Biochemist: The target is the archaeal cell division protein ZapA, or possibly one domain of it: MEIQIKMVSAASEVFNYKKKNPIAIHEEIFQHVSDHIKEQRIRDGHIKLAMIAAAGKAFEIANKNPDLSEKEQLKQFVDHIPEILASIEED

The starting nanobody, numbered sequentially along its chain, is: QVQLVESGGGSVQAGGSLRLSCAASGYTDSIFQMAWFRQAPGKGDERVAVIIPLVGFTNYADSVKGRFTISQDNAKNTVYLQMNSLKPEDTALYYCASTSRKGILDEPDNWGQGTQVTVSS

A model of the two together, with the target as the first chain:
Amino acid sequence: MEIQIKMVSAASEVFNYKKKNPIAIHEEIFQHVSDHIKEQRIRDGHIKLAMIAAAGKAFEIANKNPDLSEKEQLKQFVDHIPEILASIEED
Amino acid sequence: QVQLVESGGGSVQAGGSLRLSCAASGYTDSIFQMAWFRQAPGKGDERVAVIIPLVGFTNYADSVKGRFTISQDNAKNTVYLQMNSLKPEDTALYYCASTSRKGILDEPDNWGQGTQVTVSS
């Protein structure tokens, strides 16, 4: 339960940051998400990895769809949650 | 500020159903997530359901999956918890909580007063 909500939160931070900073580059986006992870007091490494992976997908969506609202961008993002979670499992 | 008011609690027999409501007022545009928690006698708080109103994303605790459904009416700034197939172990004080966009997801910003649900055998 908690990991998926935190992934959505990370994606939302990316979409909002990109709207305020349309020319933001990869490093700025991931620094912002790193700061968000710290602000959320996330200690679990698996949750951190999921939030970082979510940020990467969100950045991709925002770059491909810069004119979509946050709501529309998040709707696209949530469809990817299962694939992201599968991609970070290495067992 | 956000104010949350729960309603719909009561007493039912095992196997019965109840629907709880949580009406939000104040700065509701700031809300990122809404959740239902419960506290049973002698137990800690359990988050049973969560919704992200912007996109309608929902998630549930394993203890209530398939029996409880969280939903929303954005026109009324209200979320609901439909509780079906109730068991005596569902007896608890149920309360809703919200977390703002700038808040900490694990530490909700606002809490309602709670509504009692009692399920008898």

How does it sit?

Structural biologist: Mostly against helices. The structures are models, and every effect on binding is computed rather than measured. In CDR1, F32 rests against the target's V8 and S9. CDR2 lays V50, I52, L54, V55, F57 and N59 across target residues from M1 to V8 and E70 to I81. In CDR3, G103 and L105 make backbone hydrogen bonds to target Q40, while R101, D106 and E107 form salt bridges with target E70, K6 and R41, respectively.

Biochemist: What does F57Y do?

Structural biologist: The calculation has no real preference. Both rings lie against target Q4, I5, V78 and I81, so the added hydroxyl seems tolerated without contributing much.

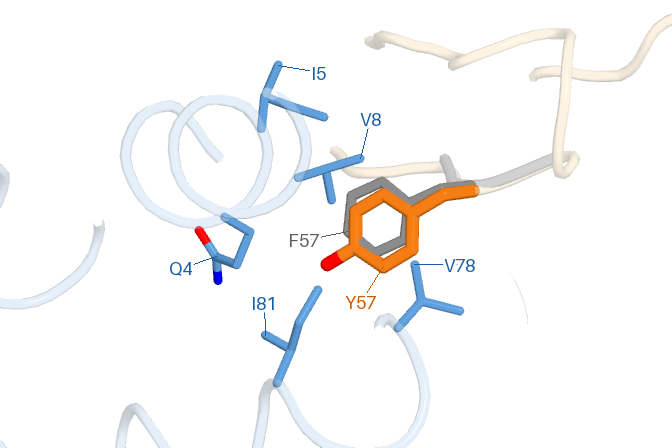
F57Y near target Q4, I5, V78 and I81, with the old side chain gray, the new one orange and target residues blue. Throughout, dashed lines are the polar contacts of just the one model drawn; the description keeps to bonds found in a majority of the models.

Biochemist: And N59H?

Structural biologist: It comes out about level. Asparagine touches target M1; histidine also hydrogen-bonds to that residue's backbone and reaches I5. These extra contacts bring no evident gain, and the starting design remains the reference.

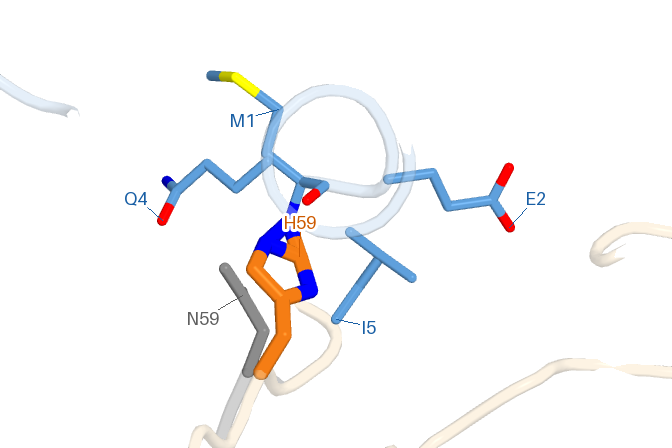
N59H beside target M1, E2, Q4 and I5.

Biochemist: What about I52T, G103D and D106S together?

Structural biologist: They are strongly disfavored, and the nanobody can't be placed reliably. The original residues contact target I5 and V8, Q40, and K6, respectively. Lost hydrophobic surface or a lost salt bridge could matter, but the three mutations can't be separated.

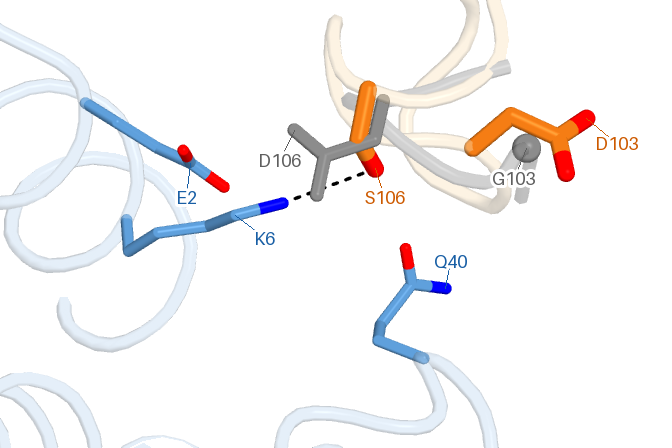
D106S and G103D with target E2, K6 and Q40.

Biochemist: How does I52P fare alone?

Structural biologist: The calculation strongly disfavors it, again without a dependable binding mode. Proline probably can't replace isoleucine's fit against target I5 and V8, and it may distort CDR2.

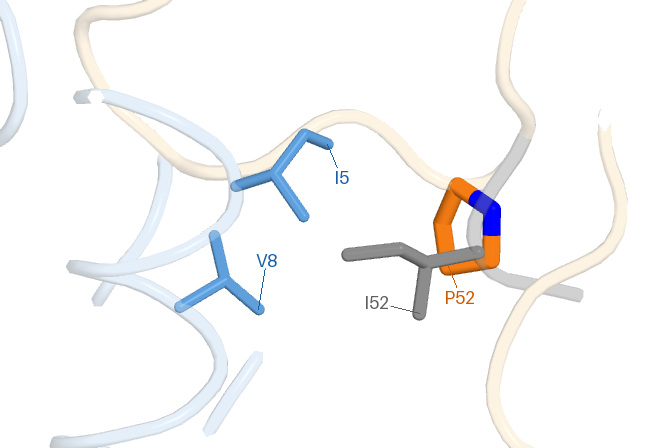
I52P laid onto the reference pose, near target I5 and V8.

Biochemist: Suppose we combine L54D, N59M and L105F.

Structural biologist: That variant is disfavored. D54 gains a salt bridge to target K71 but leaves E70, and M59 adds target Q4 and I5. F105 keeps its backbone bond to Q40 while trading I5 and K6 for S9. The binder's I52 and F57 also lose I5, so poorer packing there may outweigh the gains.

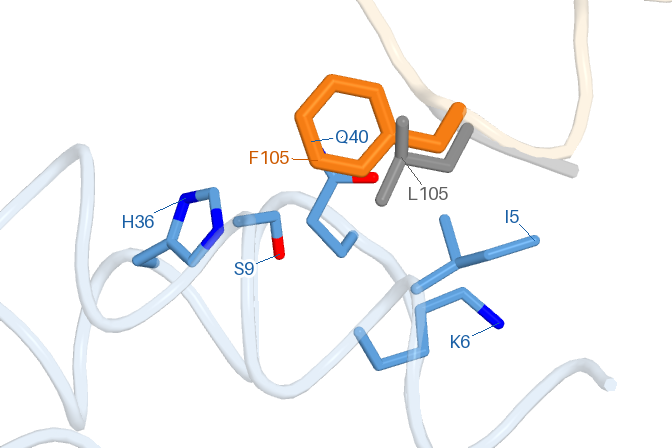
L105F among target I5, K6, S9 and Q40.

Biochemist: What happens with G103Y?

Structural biologist: It is heavily disfavored, leaving the complex uncertain. Glycine bonds to target Q40 through its backbone, and a large rigid ring may be hard to fit into that close approach.

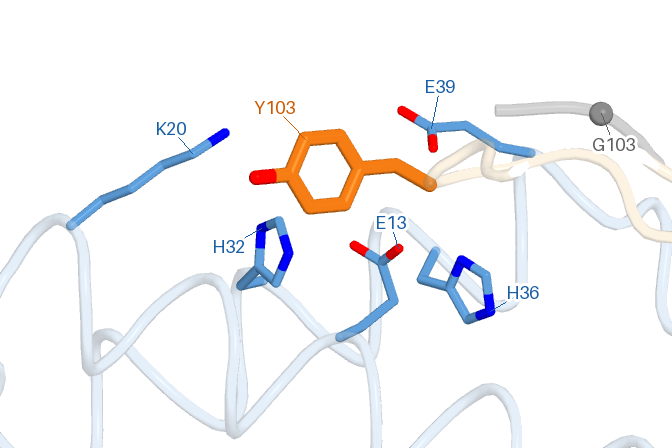
G103Y laid onto the reference pose, near target H32, H36 and E39.

Biochemist: And V50L?

Structural biologist: The calculation disfavors it. Valine touches target M1 and I5, whereas leucine keeps only I5. Both are hydrophobic, so shape is the likely issue.

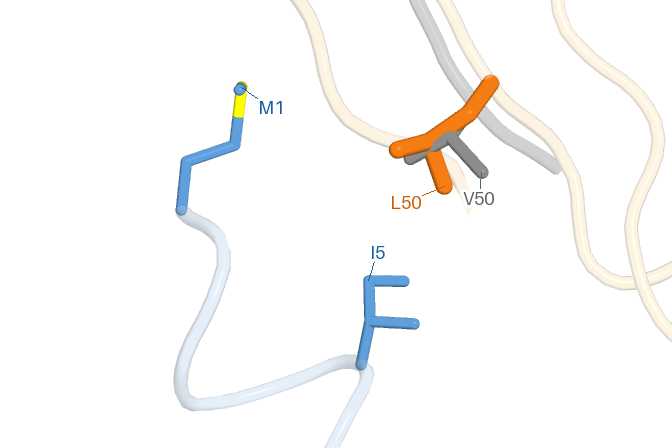
V50L beside target M1 and I5.

Biochemist: How about R101K, I104H and L105Q?

Structural biologist: The combination is strongly disfavored. K101 preserves the salt bridge to target E70, and H104 adds a hydrogen bond to target R41. Q105 keeps the backbone bond to Q40 but loses leucine's packing against I5, K6 and Q40. The binder's I52 and F57 lose I5 too. I suspect the lost nonpolar contact, though no mutation is isolated.

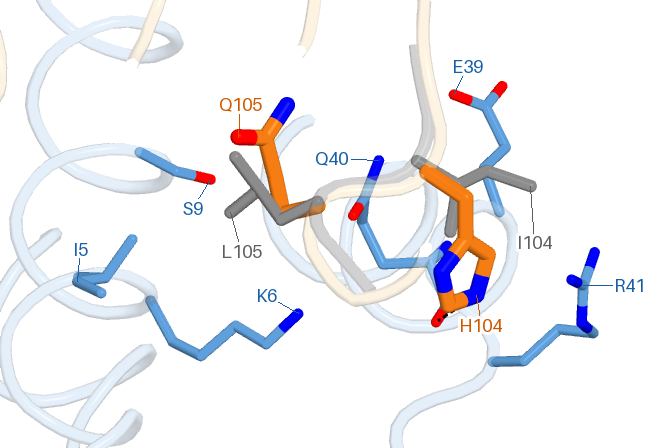
L105Q and I104H with target I5, K6, Q40 and R41.

Biochemist: What does S30D do?

Structural biologist: It is favored by the calculation and becomes the reference. Neither serine nor aspartate at this CDR1 position touches the target consistently, so the contacts don't explain the gain.

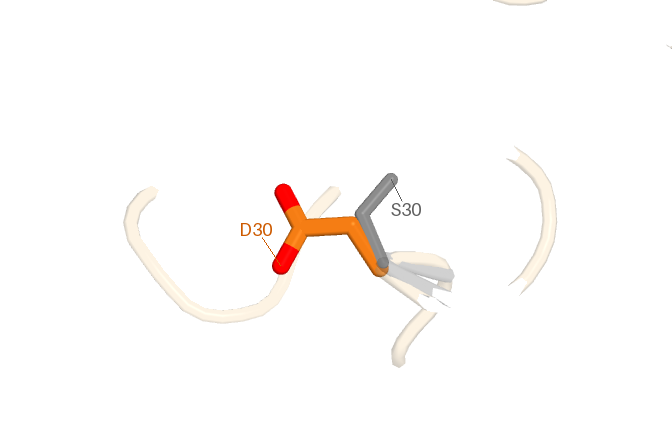
S30D, with no target residue close enough to draw.

Biochemist: With D30 in place, what about F57R?

Structural biologist: That is disfavored. The ring in this reference covers target Q4, I5, V8, V78 and I81; arginine offers just a hydrogen bond to Q4. The binder's V55, N59 and L105 also lose contacts, to target K75, Q4 and I5, respectively. A charged side chain seems ill suited to this largely nonpolar patch.

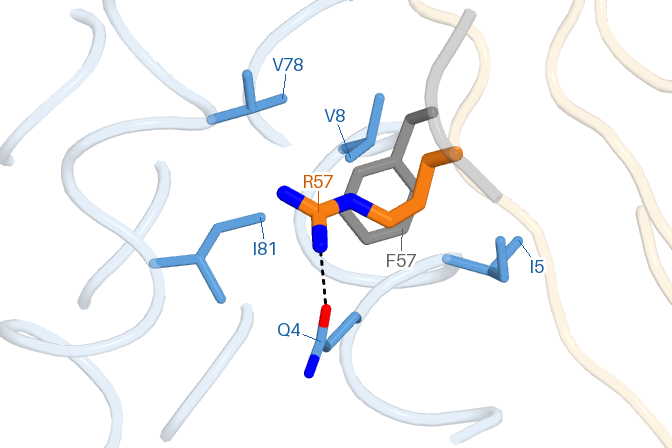
F57R near target Q4, I5, V8, V78 and I81.

Biochemist: And R101K with L105R and D106T?

Structural biologist: Strongly disfavored, with no trustworthy placement. In the reference, R101 engages target S12 and E70, L105 lies against I5, K6 and Q40, and D106 pairs with K6 despite nearby E2. Adding positive charge and removing negative charge beside target K6 could be costly.

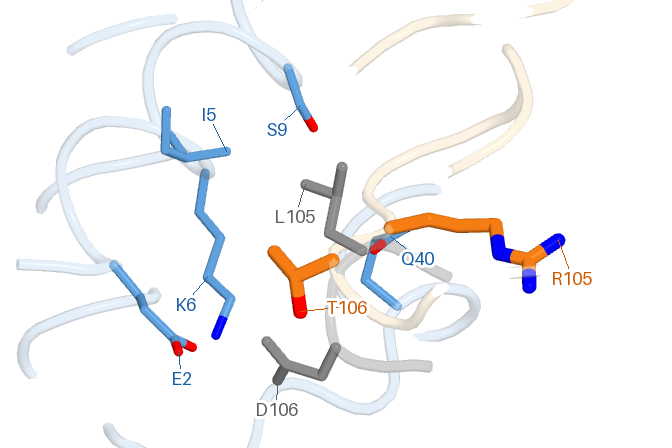
L105R and D106T laid onto the reference pose, near target E2, I5, K6 and Q40.

Biochemist: What comes of F57L, L105G and D106A?

Structural biologist: The calculation comes down heavily against them and settles on no clear arrangement. They remove the ring over target V78 and I81, the leucine beside I5 and the charge facing K6. Any of these losses might contribute.

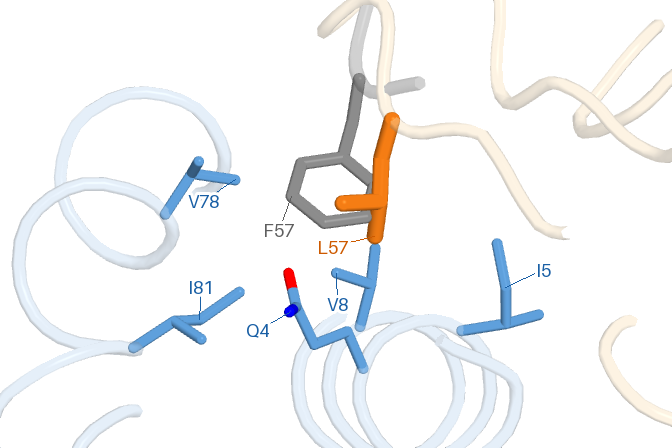
F57L with target Q4, I5, V8, V78 and I81.

Biochemist: How does V55I compare?

Structural biologist: It is favored, so I55 joins D30 in the reference. Isoleucine retains valine's contacts with target L74 and K75 and adds K71. Its extra carbon plausibly fills space along the helix, where lysine's hydrocarbon stem also offers packing surface.

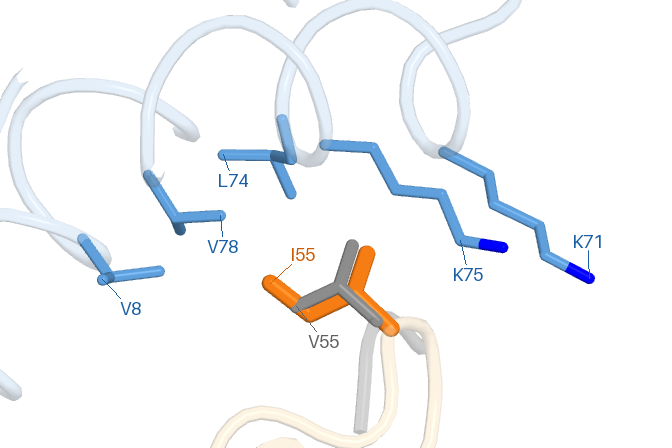
V55I against target K71, L74 and K75.

Biochemist: And I104L?

Structural biologist: The calculation is indifferent, and I104 stays. Both isomers rest against target Q40 and R41, suggesting that branching matters little here.

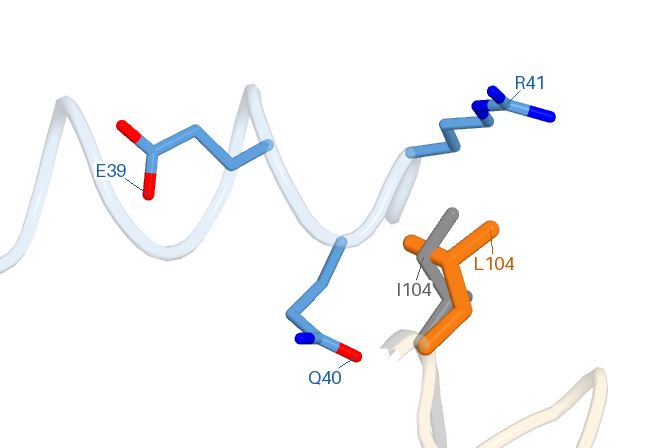
I104L beside target E39, Q40 and R41.

Biochemist: What if I104L comes with F57Y and K102G?

Structural biologist: The result is essentially a tie, leaving the reference unchanged. Y57 keeps the ring's contacts except target V8, and L104 holds Q40 but loses R41. G102 only grazes target Q40, where lysine has no lasting contact.

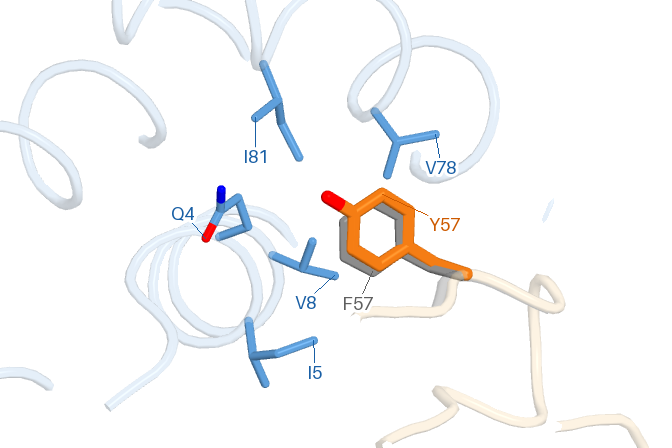
F57Y near target Q4, I5, V8, V78 and I81.

Biochemist: What about F32L, I104V and D106S?

Structural biologist: They are strongly disfavored, and the docking is unresolved. Smaller side chains replace those against target V8 and S9 and against Q40 and R41, while the charge paired with K6 disappears. Blame can't be assigned to any one.

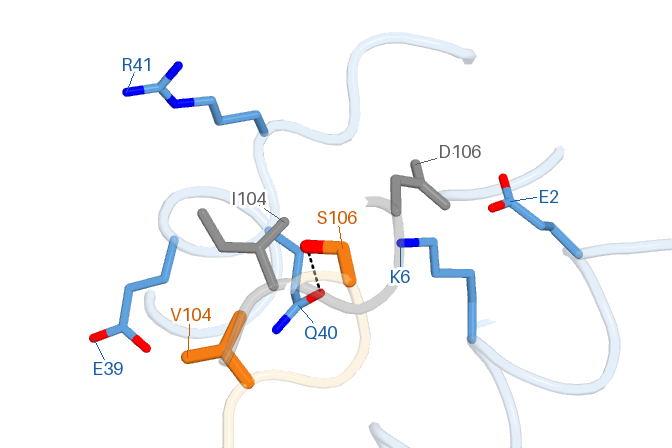
I104V and D106S with target K6, Q40 and R41.

Biochemist: And Q33L with F57Y and K102G?

Structural biologist: The calculation favors this variant, and all three mutations enter the reference. Glutamine only brushes target I5, whereas L33 sits against it. Y57 keeps target Q4, V78 and I81 but loses I5 and V8, and position 102 has no steady contact either way. The binder's I52 loses target I5, and its L54 loses E70. Since the other two mutations tie when accompanied by I104L, hydrophobic L33 is a plausible contributor, but it isn't tested alone.

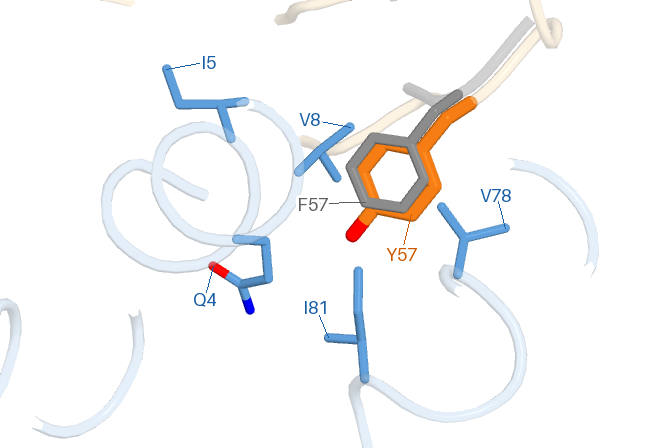
F57Y with target Q4, I5, V8, V78 and I81.

Biochemist: How do N59Y, G103L and E107L fare?

Structural biologist: They are disfavored. Y59 moves from target M1 to E2, Q4 and I5. L103 keeps the backbone bond to Q40, so that bond doesn't require glycine. L107 gives up the salt bridge and scarcely reaches target R41. The binder's I52 and Y57 regain I5, and its D106 is no longer near target E2, but L33 loses I5 and V50 loses M1. The missing salt bridge is one possible cause.

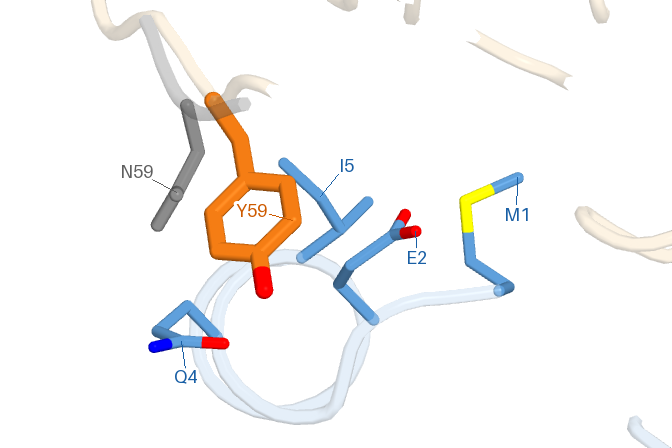
N59Y beside target M1, E2, Q4 and I5.

Biochemist: Which design is best overall?

Structural biologist: The one carrying S30D, Q33L, V55I, F57Y and K102G. It is strongly favored over the start, and its interface is confidently predicted. In it, framework R47 also touches target M1 and forms a salt bridge with E2.

Its sequence is: QVQLVESGGGSVQAGGSLRLSCAASGYTDDIFLMAWFRQAPGKGDERVAVIIPLIGYTNYADSVKGRFTISQDNAKNTVYLQMNSLKPEDTALYYCASTSRGGILDEPDNWGQGTQVTVSS

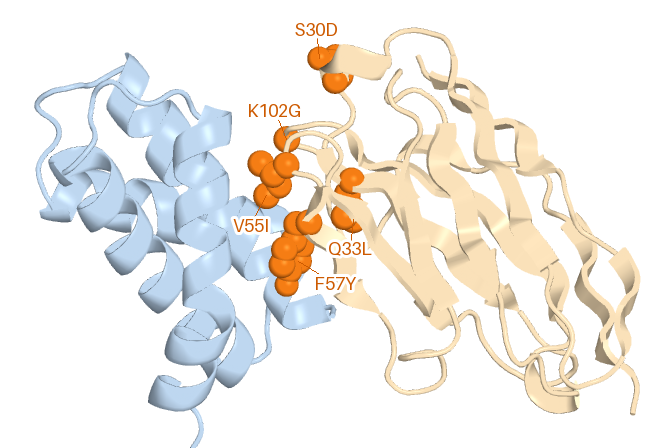
The final complex, with the target pale blue, the binder pale orange and side chains that differ from the start as orange spheres.

Biochemist: So what does this target want from a binder?

Structural biologist: The predictions favor well-fitted hydrophobic side chains over target M1, I5, V8, L74, V78 and I81. That means valine at binder position 50, isoleucine at 52 and 55, and phenylalanine or tyrosine at 57. The favored design also keeps F32 and L105 and adds L33, though their evidence comes from combined mutations. Aspartate is preferred at 30, for reasons the contacts don't reveal.

In CDR3, it retains the backbone bonds from G103 and L105 to target Q40, along with charged R101, D106 and E107 opposite target E70, K6 and R41. Position 104 accepts isoleucine or leucine. The predictions argue against leucine at 50, proline at 52, arginine at 57 and tyrosine at 103, and against combinations that replace L105 or D106. New polar contacts don't appear to compensate for lost hydrophobic packing.